User: Which surface of this Burkholderiaceae Cro/CI family transcriptional regulator does my 85-residue minibinder cover?

Target: MEKNLSYDALIRAIEICRTQALLAAACGKKQPHVQKWLNSPKGVPGEYCPLIEAATGGLVTCEELRPDLARNWAILRSSAEKSHATPEFAGA

Starting binder: MSEDEARRLRRELRERLERVLRRLDAEAERKGGPESSEERRSVFSFAKSIAKALMKALDRSRDPAVWRVAALWVAFLSPFLRANR

Structure prediction before any mutation:
Amino acid sequence: MEKNLSYDALIRAIEICRTQALLAAACGKKQPHVQKWLNSPKGVPGEYCPLIEAATGGLVTCEELRPDLARNWAILRSSAEKSHATPEFAGA
Amino acid sequence: MSEDEARRLRRELRERLERVLRRLDAEAERKGGPESSEERRSVFSFAKSIAKALMKALDRSRDPAVWRVAALWVAFLSPFLRANR
Repeated sequence: MEKNLSYDALIRAIEICRTQALLAAACGKKQPHVQKWLNSPKGVPGEYCPLIEAATGGLVTCEELRPDLARNWAILRSSAEKSHATPEFAGA
Repeated sequence: MSEDEARRLRRELRERLERVLRRLDAEAERKGGPESSEERRSVFSFAKSIAKALMKALDRSRDPAVWRVAALWVAFLSPFLRANR
């Protein structure tokens, strides 16, 4: 079976998190969901990409996980850039 | 970080995500007609899916790093929706 477009990035994310189960927990899911993402023709669902990016400390990005959604990522990130995108916790 | 501060931060982030989710639902109703471009409708639906996934992660995770990333994405999503109404 050919690798889906998320496969290499998802493998790196699993390595960074140590196990599939730990990556899944960071997404609020269970290990079989991560295995399904590895085998899915479309790769990881787009809504979990931000959580995976977070779980890896930014080392694996949404754009790497779902490059076919690059336009959506650009729109979302550009909106934040226009509104002062630095994500500081000034109140925290 | 104290346990009380963590609880308050989690609650605040959850409230912000709920507000974002309600605004995305309201925006989808307003733009669900044939006037909406497929691209714009796709981005709104996508943002809604992200907000739902972040809420689940906040409910299931006690890791402050997850809460920091949720706060980042709330910040990314809120100005976008506020600027569009």

Model: It covers a mostly helical patch, where the target's nonpolar Pro50, Leu51, Trp73, Ile75 and Leu76 are bordered by charged Lys29, Glu47 and Arg71. The binder lays helices 2 and 3 across it. All structures and binding outcomes here are computer predictions, not measurements.

User: How is S42Y+V43I expected to compare with the start?

Model: Binding is likely comparable, so the start remains the current lead. On helix 2, Tyr42 hydrogen-bonds to target Asn72, which serine only grazes, and Ile43 reaches Asn72 as well as Ile75. Binder Glu39 stops packing against target Arg71, possibly offsetting these gains.

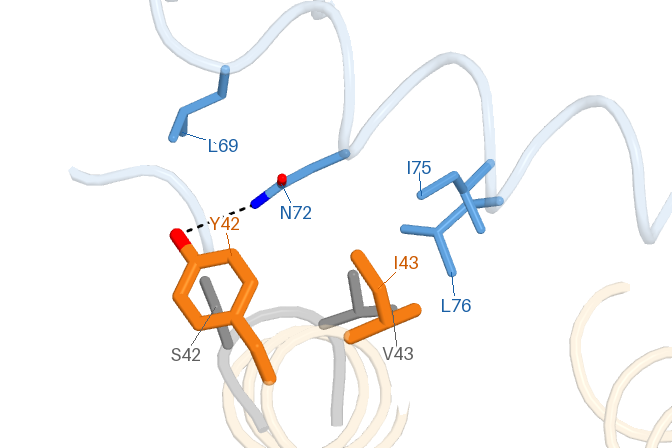
S42Y+V43I beside target Asn72 and Ile75, with old side chains gray, new ones orange and target residues blue. Dashes in these pictures mark polar contacts in a single prediction; some don't hold up in repeat predictions, and the text doesn't count them.

User: Does F76R disrupt association with the target?

Model: No, association is predicted to improve, and this mutant becomes the current lead. Arg76 on helix 3 keeps phenylalanine's contact with target Ala80 but sits near the like-charged Arg77. Meanwhile, binder Lys56 is no longer close to target Lys29. Trading one repulsion for another doesn't clearly explain the gain.

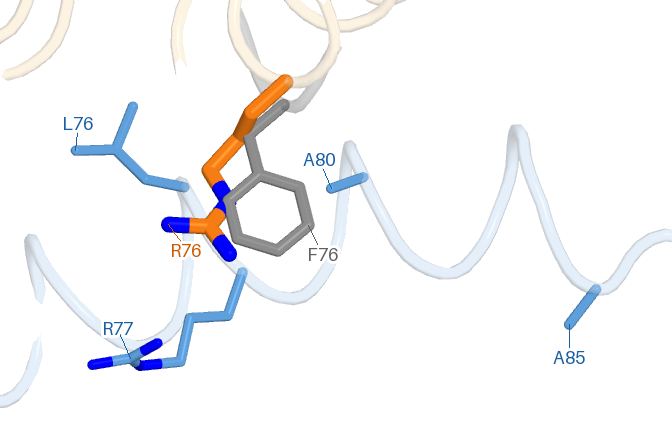
F76R beside target Leu76, Arg77 and Ala80.

User: Would ordering V69A give me a better binder?

Model: Yes, a better one is predicted, and the edit is carried forward. Valine on helix 3 touches target Leu51 and Ala54, whereas alanine keeps only Leu51. A smaller side chain may let the helix settle more comfortably.

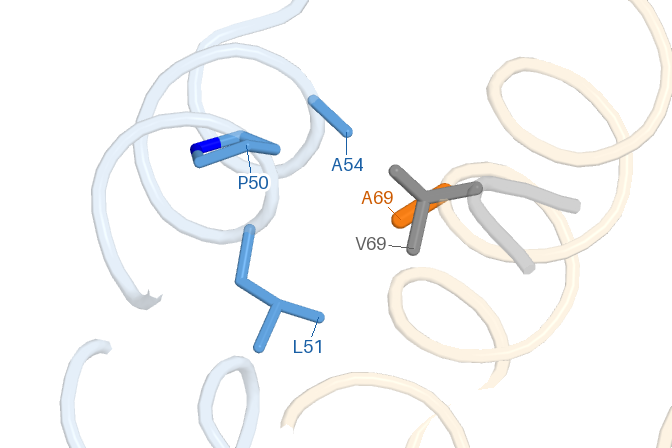
V69A near target Pro50, Leu51 and Ala54.

User: What is the expected outcome of S49E+A53L?

Model: Binding is likely much impaired, so neither edit is kept. On helix 2, Ser49 only brushes target Glu47, and glutamate puts a second negative charge there. Leu53 adds target Leu51 to alanine's contacts with Glu47 and Tyr48. Repulsion, crowding or both could be responsible.

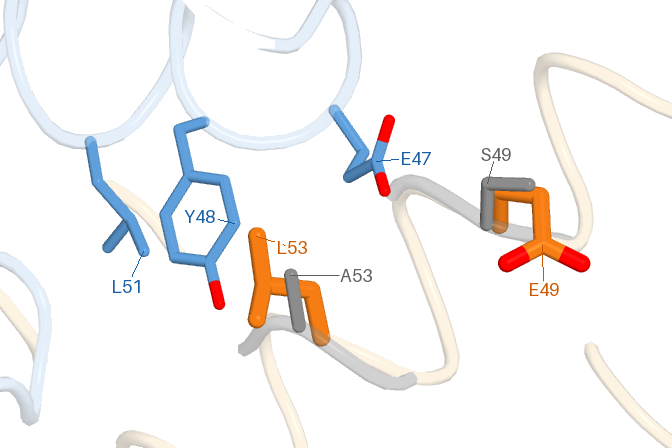
S49E+A53L facing target Glu47, Tyr48 and Leu51.

User: Does A47R+L77D+A83S disrupt association?

Model: No, predicted association is about the same, and the current lead stays. Arg47 on helix 2 meets target Leu76 more fully than alanine does. On helix 3, Asp77 loses leucine's faint contact with that residue, and Ser83 loses alanine's contact with target Lys82. The binder shifts, and gains and losses may cancel.

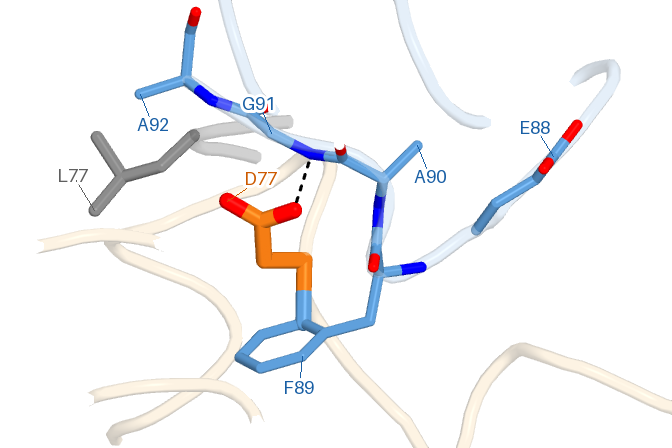
L77D near target Glu88 through Ala92, with the old binder laid onto the new pose.

User: Would V43L+F46L be a better binder to order?

Model: Yes, it is expected to bind better and becomes the current lead. On helix 2, Leu43 adds target Asn72 to valine's Ile75 and Leu76. Leu46 keeps phenylalanine's contacts with target Gly46, Leu69, Asn72 and Trp73, giving up Leu76. Binder Ser42 now hydrogen-bonds to target Asn72, and binder Ile50 meets target Trp73, suggesting that the leucines together seat the helix better.

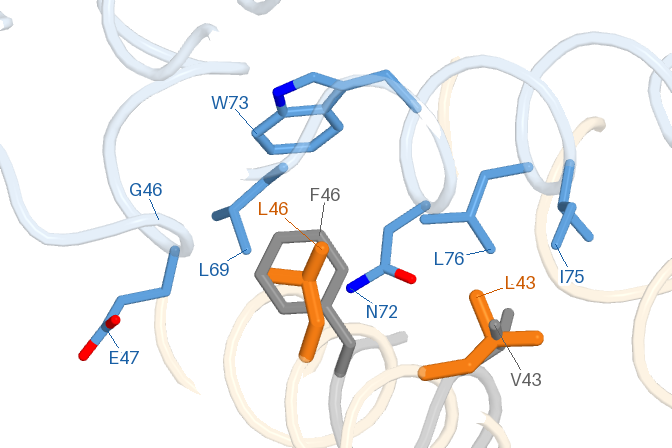
V43L+F46L among target Leu69, Asn72, Trp73, Ile75 and Leu76.

User: How should I50K+S61V+F80W compare with the current lead?

Model: Binding is likely far weaker, and the mutant is dropped. In the current lead, Ile50 on helix 2 rests against target Glu47, Pro50 and Trp73, loop residue Ser61 hydrogen-bonds to the target's Ala25 backbone, and Phe80 on helix 3 covers target Ile75 and Leu76. The mutant cannot be placed reliably, so the cost of burying lysine's charge is only a possible cause.

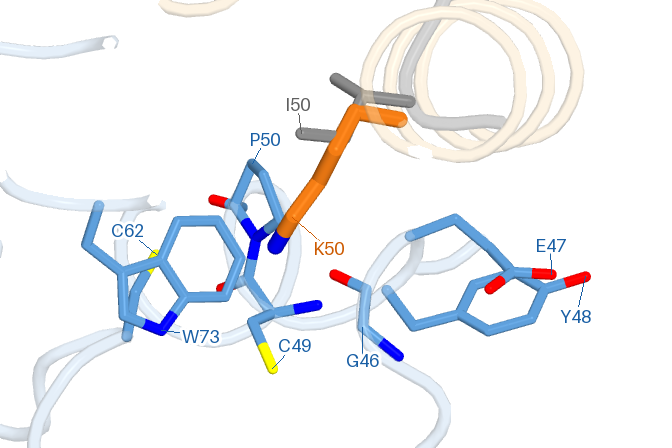
I50K laid onto the earlier pose, near target Glu47, Pro50 and Trp73.

User: Does I50S disrupt association?

Model: Yes, severe disruption is predicted, so isoleucine stays. Serine only skims target Glu47, Pro50 and Trp73, against which isoleucine fits closely. This lone edit suggests that position 50 needs nonpolar bulk to cover the proline and tryptophan rings.

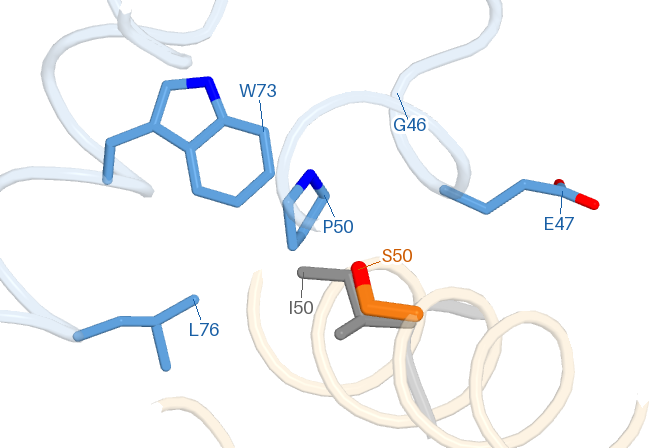
I50S facing target Glu47, Pro50 and Trp73.

User: Would ordering S42M+A75W improve on what I have?

Model: No, an equivalent binder is predicted, and neither edit is kept. Met42 gives up serine's hydrogen bond to target Asn72. On helix 3, Trp75 lies against target Ala80 and Glu81, where alanine hardly reaches Ala80, which may compensate.

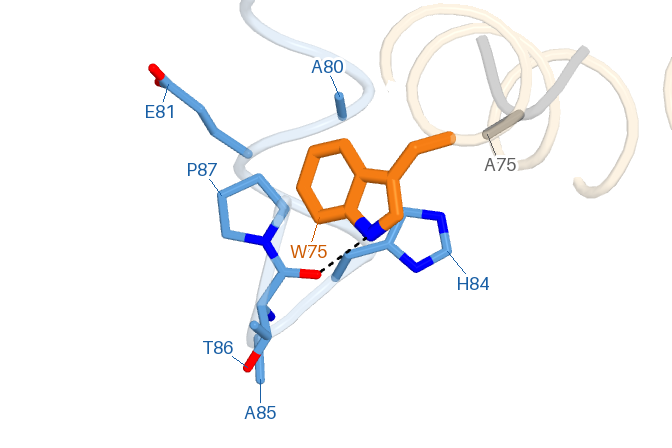
A75W near target Ala80, Glu81 and His84.

User: What is expected of A53L+A57V+A65V?

Model: Binding is likely impaired, so the current lead stands. Leu53 again adds target Leu51, but Val57 on helix 2 loses alanine's contact with it. Val65 on helix 3 extends from target Ala54 to Ala55. Binder Arg60, Ser61 and Val66 all lose contacts, so the added bulk may prop this end away.

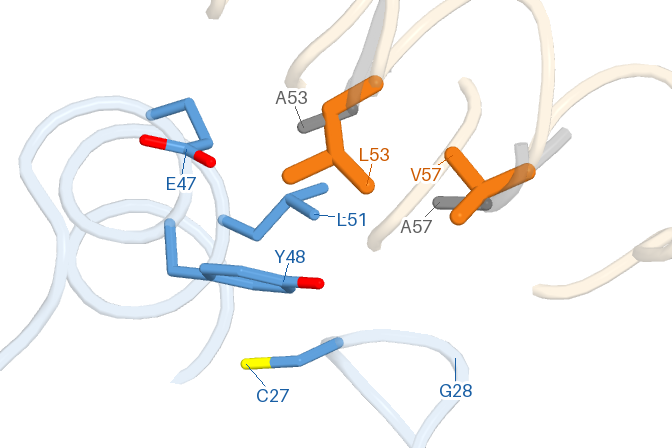
A53L+A57V near target Gly28, Tyr48 and Leu51.

User: Does E39V+L46N+R60T disrupt association?

Model: Yes, association is predicted to weaken, and the mutant is set aside. Along helix 2, Val39 loses glutamate's salt bridge to target Arg71, and Thr60 retains little of arginine's contact with target Gly28. Asn46 trades leucine's broad packing for a hydrogen bond to target Asn72. Any of these could contribute.

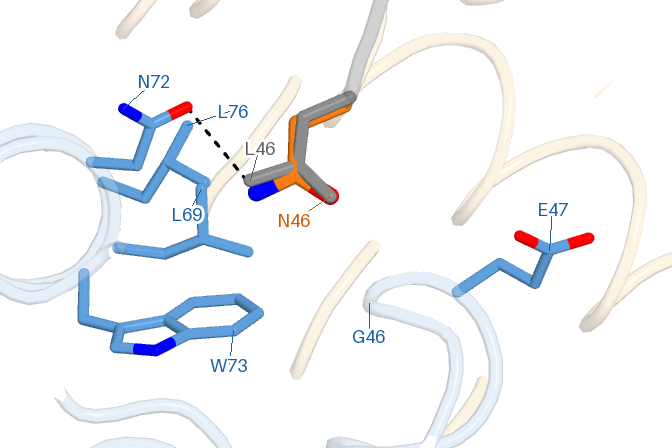
L46N among target Leu69, Asn72 and Trp73.

User: Would I50F+L54G+A75V give me a better binder?

Model: No, a far worse one is predicted, and it is discarded. The edits replace Ile50, helix 2's Leu54, which rests on target Leu51, and the peripheral Ala75. No trustworthy pose emerges to show new contacts. Phenylalanine may be too large, while glycine removes a side chain and tends to loosen helices.

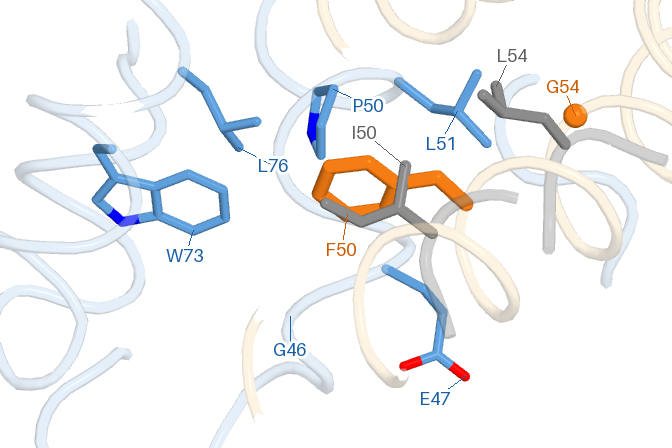
I50F+L54G with target Pro50, Leu51 and Trp73.

User: How is R60K expected to fare?

Model: Binding is likely comparable, so arginine stays. Lysine has less contact with target Gly28 but avoids arginine's closeness to the positive Lys29, plausibly an even trade.

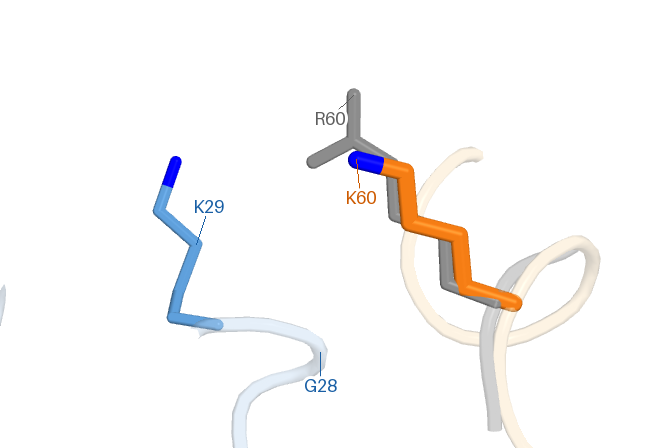
R60K beside target Gly28 and Lys29.

User: Does A47E+V66F+L72A disrupt association?

Model: Yes, the predicted loss is large, and nothing is kept. Unlike alanine, Glu47 reaches target Leu76, putting charge against a nonpolar residue. On helix 3, Phe66 swaps valine's contact with target Ala26 for Ala54 while keeping Leu51, and Ala72 loses leucine's faint touch on target His84. Binder Ile50 parts from target Trp73, so the central packing may suffer.

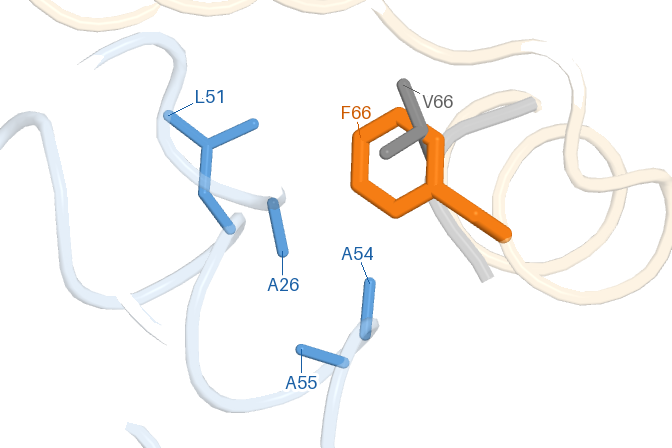
V66F near target Ala26, Leu51 and Ala54, with the old binder laid onto the new pose.

User: Would ordering S42D+L46F+A57P get me a better binder?

Model: No, it is expected to bind far worse, so the current lead holds. Asp42 loses serine's hydrogen bond to target Asn72, while Phe46 regains target Leu76 as binder Leu43 loses it. Pro57 touches target Leu51 as alanine does, but proline lacks a backbone NH and may distort helix 2.

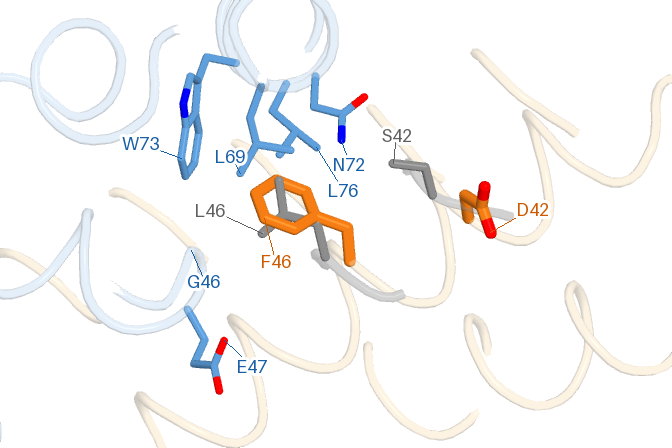
S42D+L46F near target Asn72, Trp73 and Leu76.

User: What is the expected outcome of E12R?

Model: Binding is likely comparable, and the edit is left out. Neither glutamate nor arginine at this helix 1 position makes lasting contact with the target, which probably explains why reversing the charge matters little.

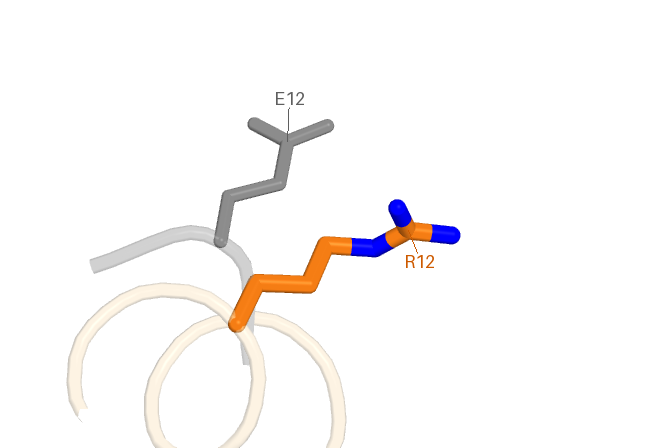
E12R, with no target residue close enough to draw.

User: Does A69R+F80T disrupt association?

Model: Yes, modelled association weakens, so both edits are dropped. Arg69 presses on target Ala54 and Ala55, where alanine now only grazes the surface. Thr80 exchanges phenylalanine's cover of target Ile75 and Leu76 for a hydrogen bond to Ser79. The binder shifts, perhaps because of added bulk, lost nonpolar contact or both.

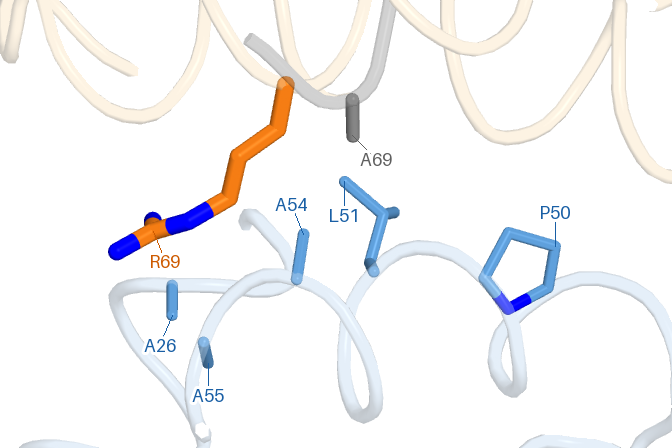
A69R near target Ala54 and Ala55, with the old binder laid onto the new pose.

User: Would S49A+S61V+P79G be a better binder than I have now?

Model: Yes, a better binder is predicted, and it becomes the current lead. Ala49 keeps serine's contact with target Glu47. Val61 replaces the hydrogen bond to target Ala25 with packing against Ala26. Gly79, like proline, only brushes the target, but binder Ala75 gains a backbone hydrogen bond with target Glu81. Removing proline may relax helix 3, though no edit can be credited alone.

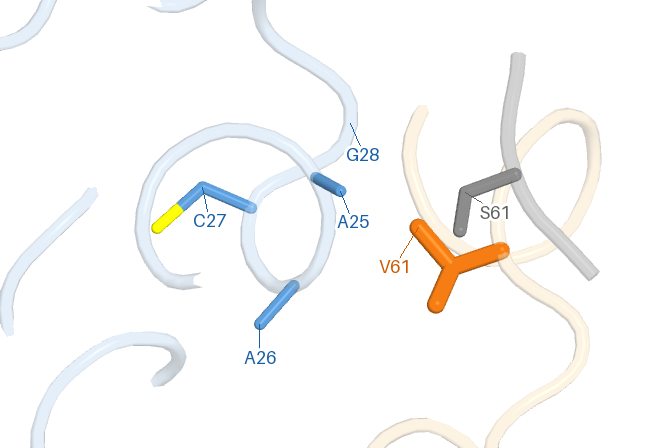
S61V beside target Ala25 and Ala26.

User: How should W67L+A75G+L77M compare with that?

Model: Binding is likely improved, and these helix 3 edits are carried forward. Position 67 stays clear of the target, Met77 skims target Leu76 as leucine does, and Gly75 loses the backbone bond to target Glu81. Those contacts don't explain the gain. It may be indirect, since binder Trp73 now also reaches target Cys62 and Arg77.

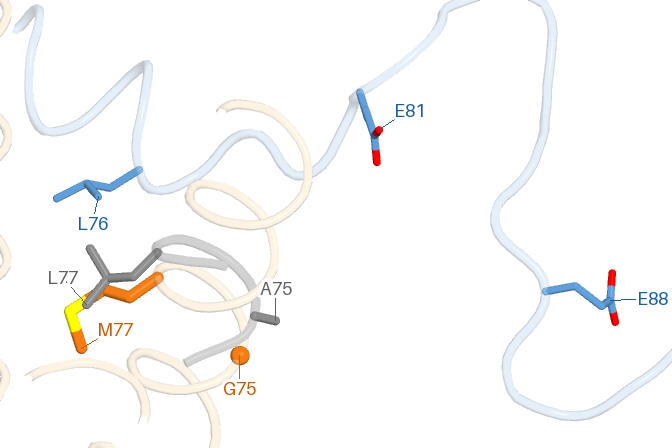
A75G+L77M near target Leu76, Glu81 and Glu88.

User: Which design comes out best overall?

Model: The current lead, combining V43L+F46L+S49A+S61V+W67L+V69A+A75G+F76R+L77M+P79G. It has a confidently modelled interface and is predicted to bind far better than the start.

Final binder: MSEDEARRLRRELRERLERVLRRLDAEAERKGGPESSEERRSLFSLAKAIAKALMKALDRVRDPAVLRAAALWVGRMSGFLRANR

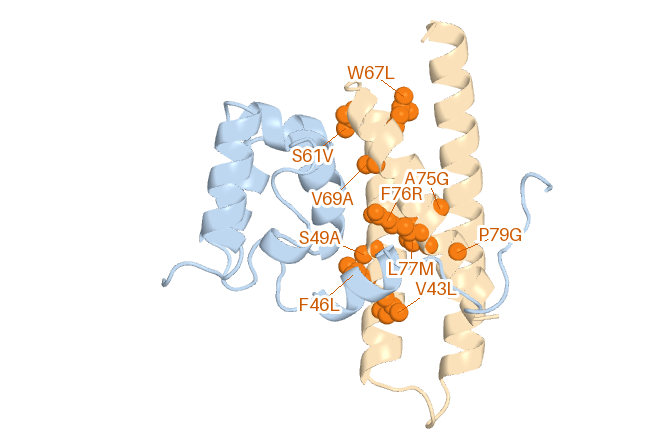
The final complex, with the target pale blue, the binder pale orange and side chains that differ from the start as orange spheres.

User: What does this target want from a binder?

Model: The predictions favor a closely fitted nonpolar face on helix 2. Binder Leu43 and Leu46 cover the target's stretch from Leu69 to Leu76, Ile50 sits on target Pro50 and Trp73, and Leu54 meets target Leu51. Ile50 has the clearest support, since serine there is very costly on its own. From helix 3, binder Trp73 spans target Pro50, Cys62, Trp73, Leu76 and Arg77, while Phe80 covers target Ile75.

Around that core, they favor alanine at binder position 69 and arginine over phenylalanine at 76. Alanines at 49, 53 and 57 and valine at 61 also seem to suit, though that evidence comes from combined edits. Polar partners line the rim, where binder Glu39, Ser42 and Arg82 pair with target Arg71, Asn72 and Glu81, respectively.

The predictions argue against a small polar residue at binder position 50 and, less directly, against lysine or phenylalanine there, an acid facing target Glu47, polar replacements at 46 or 80, bulk at those alanine sites, and proline or glycine within helix 2.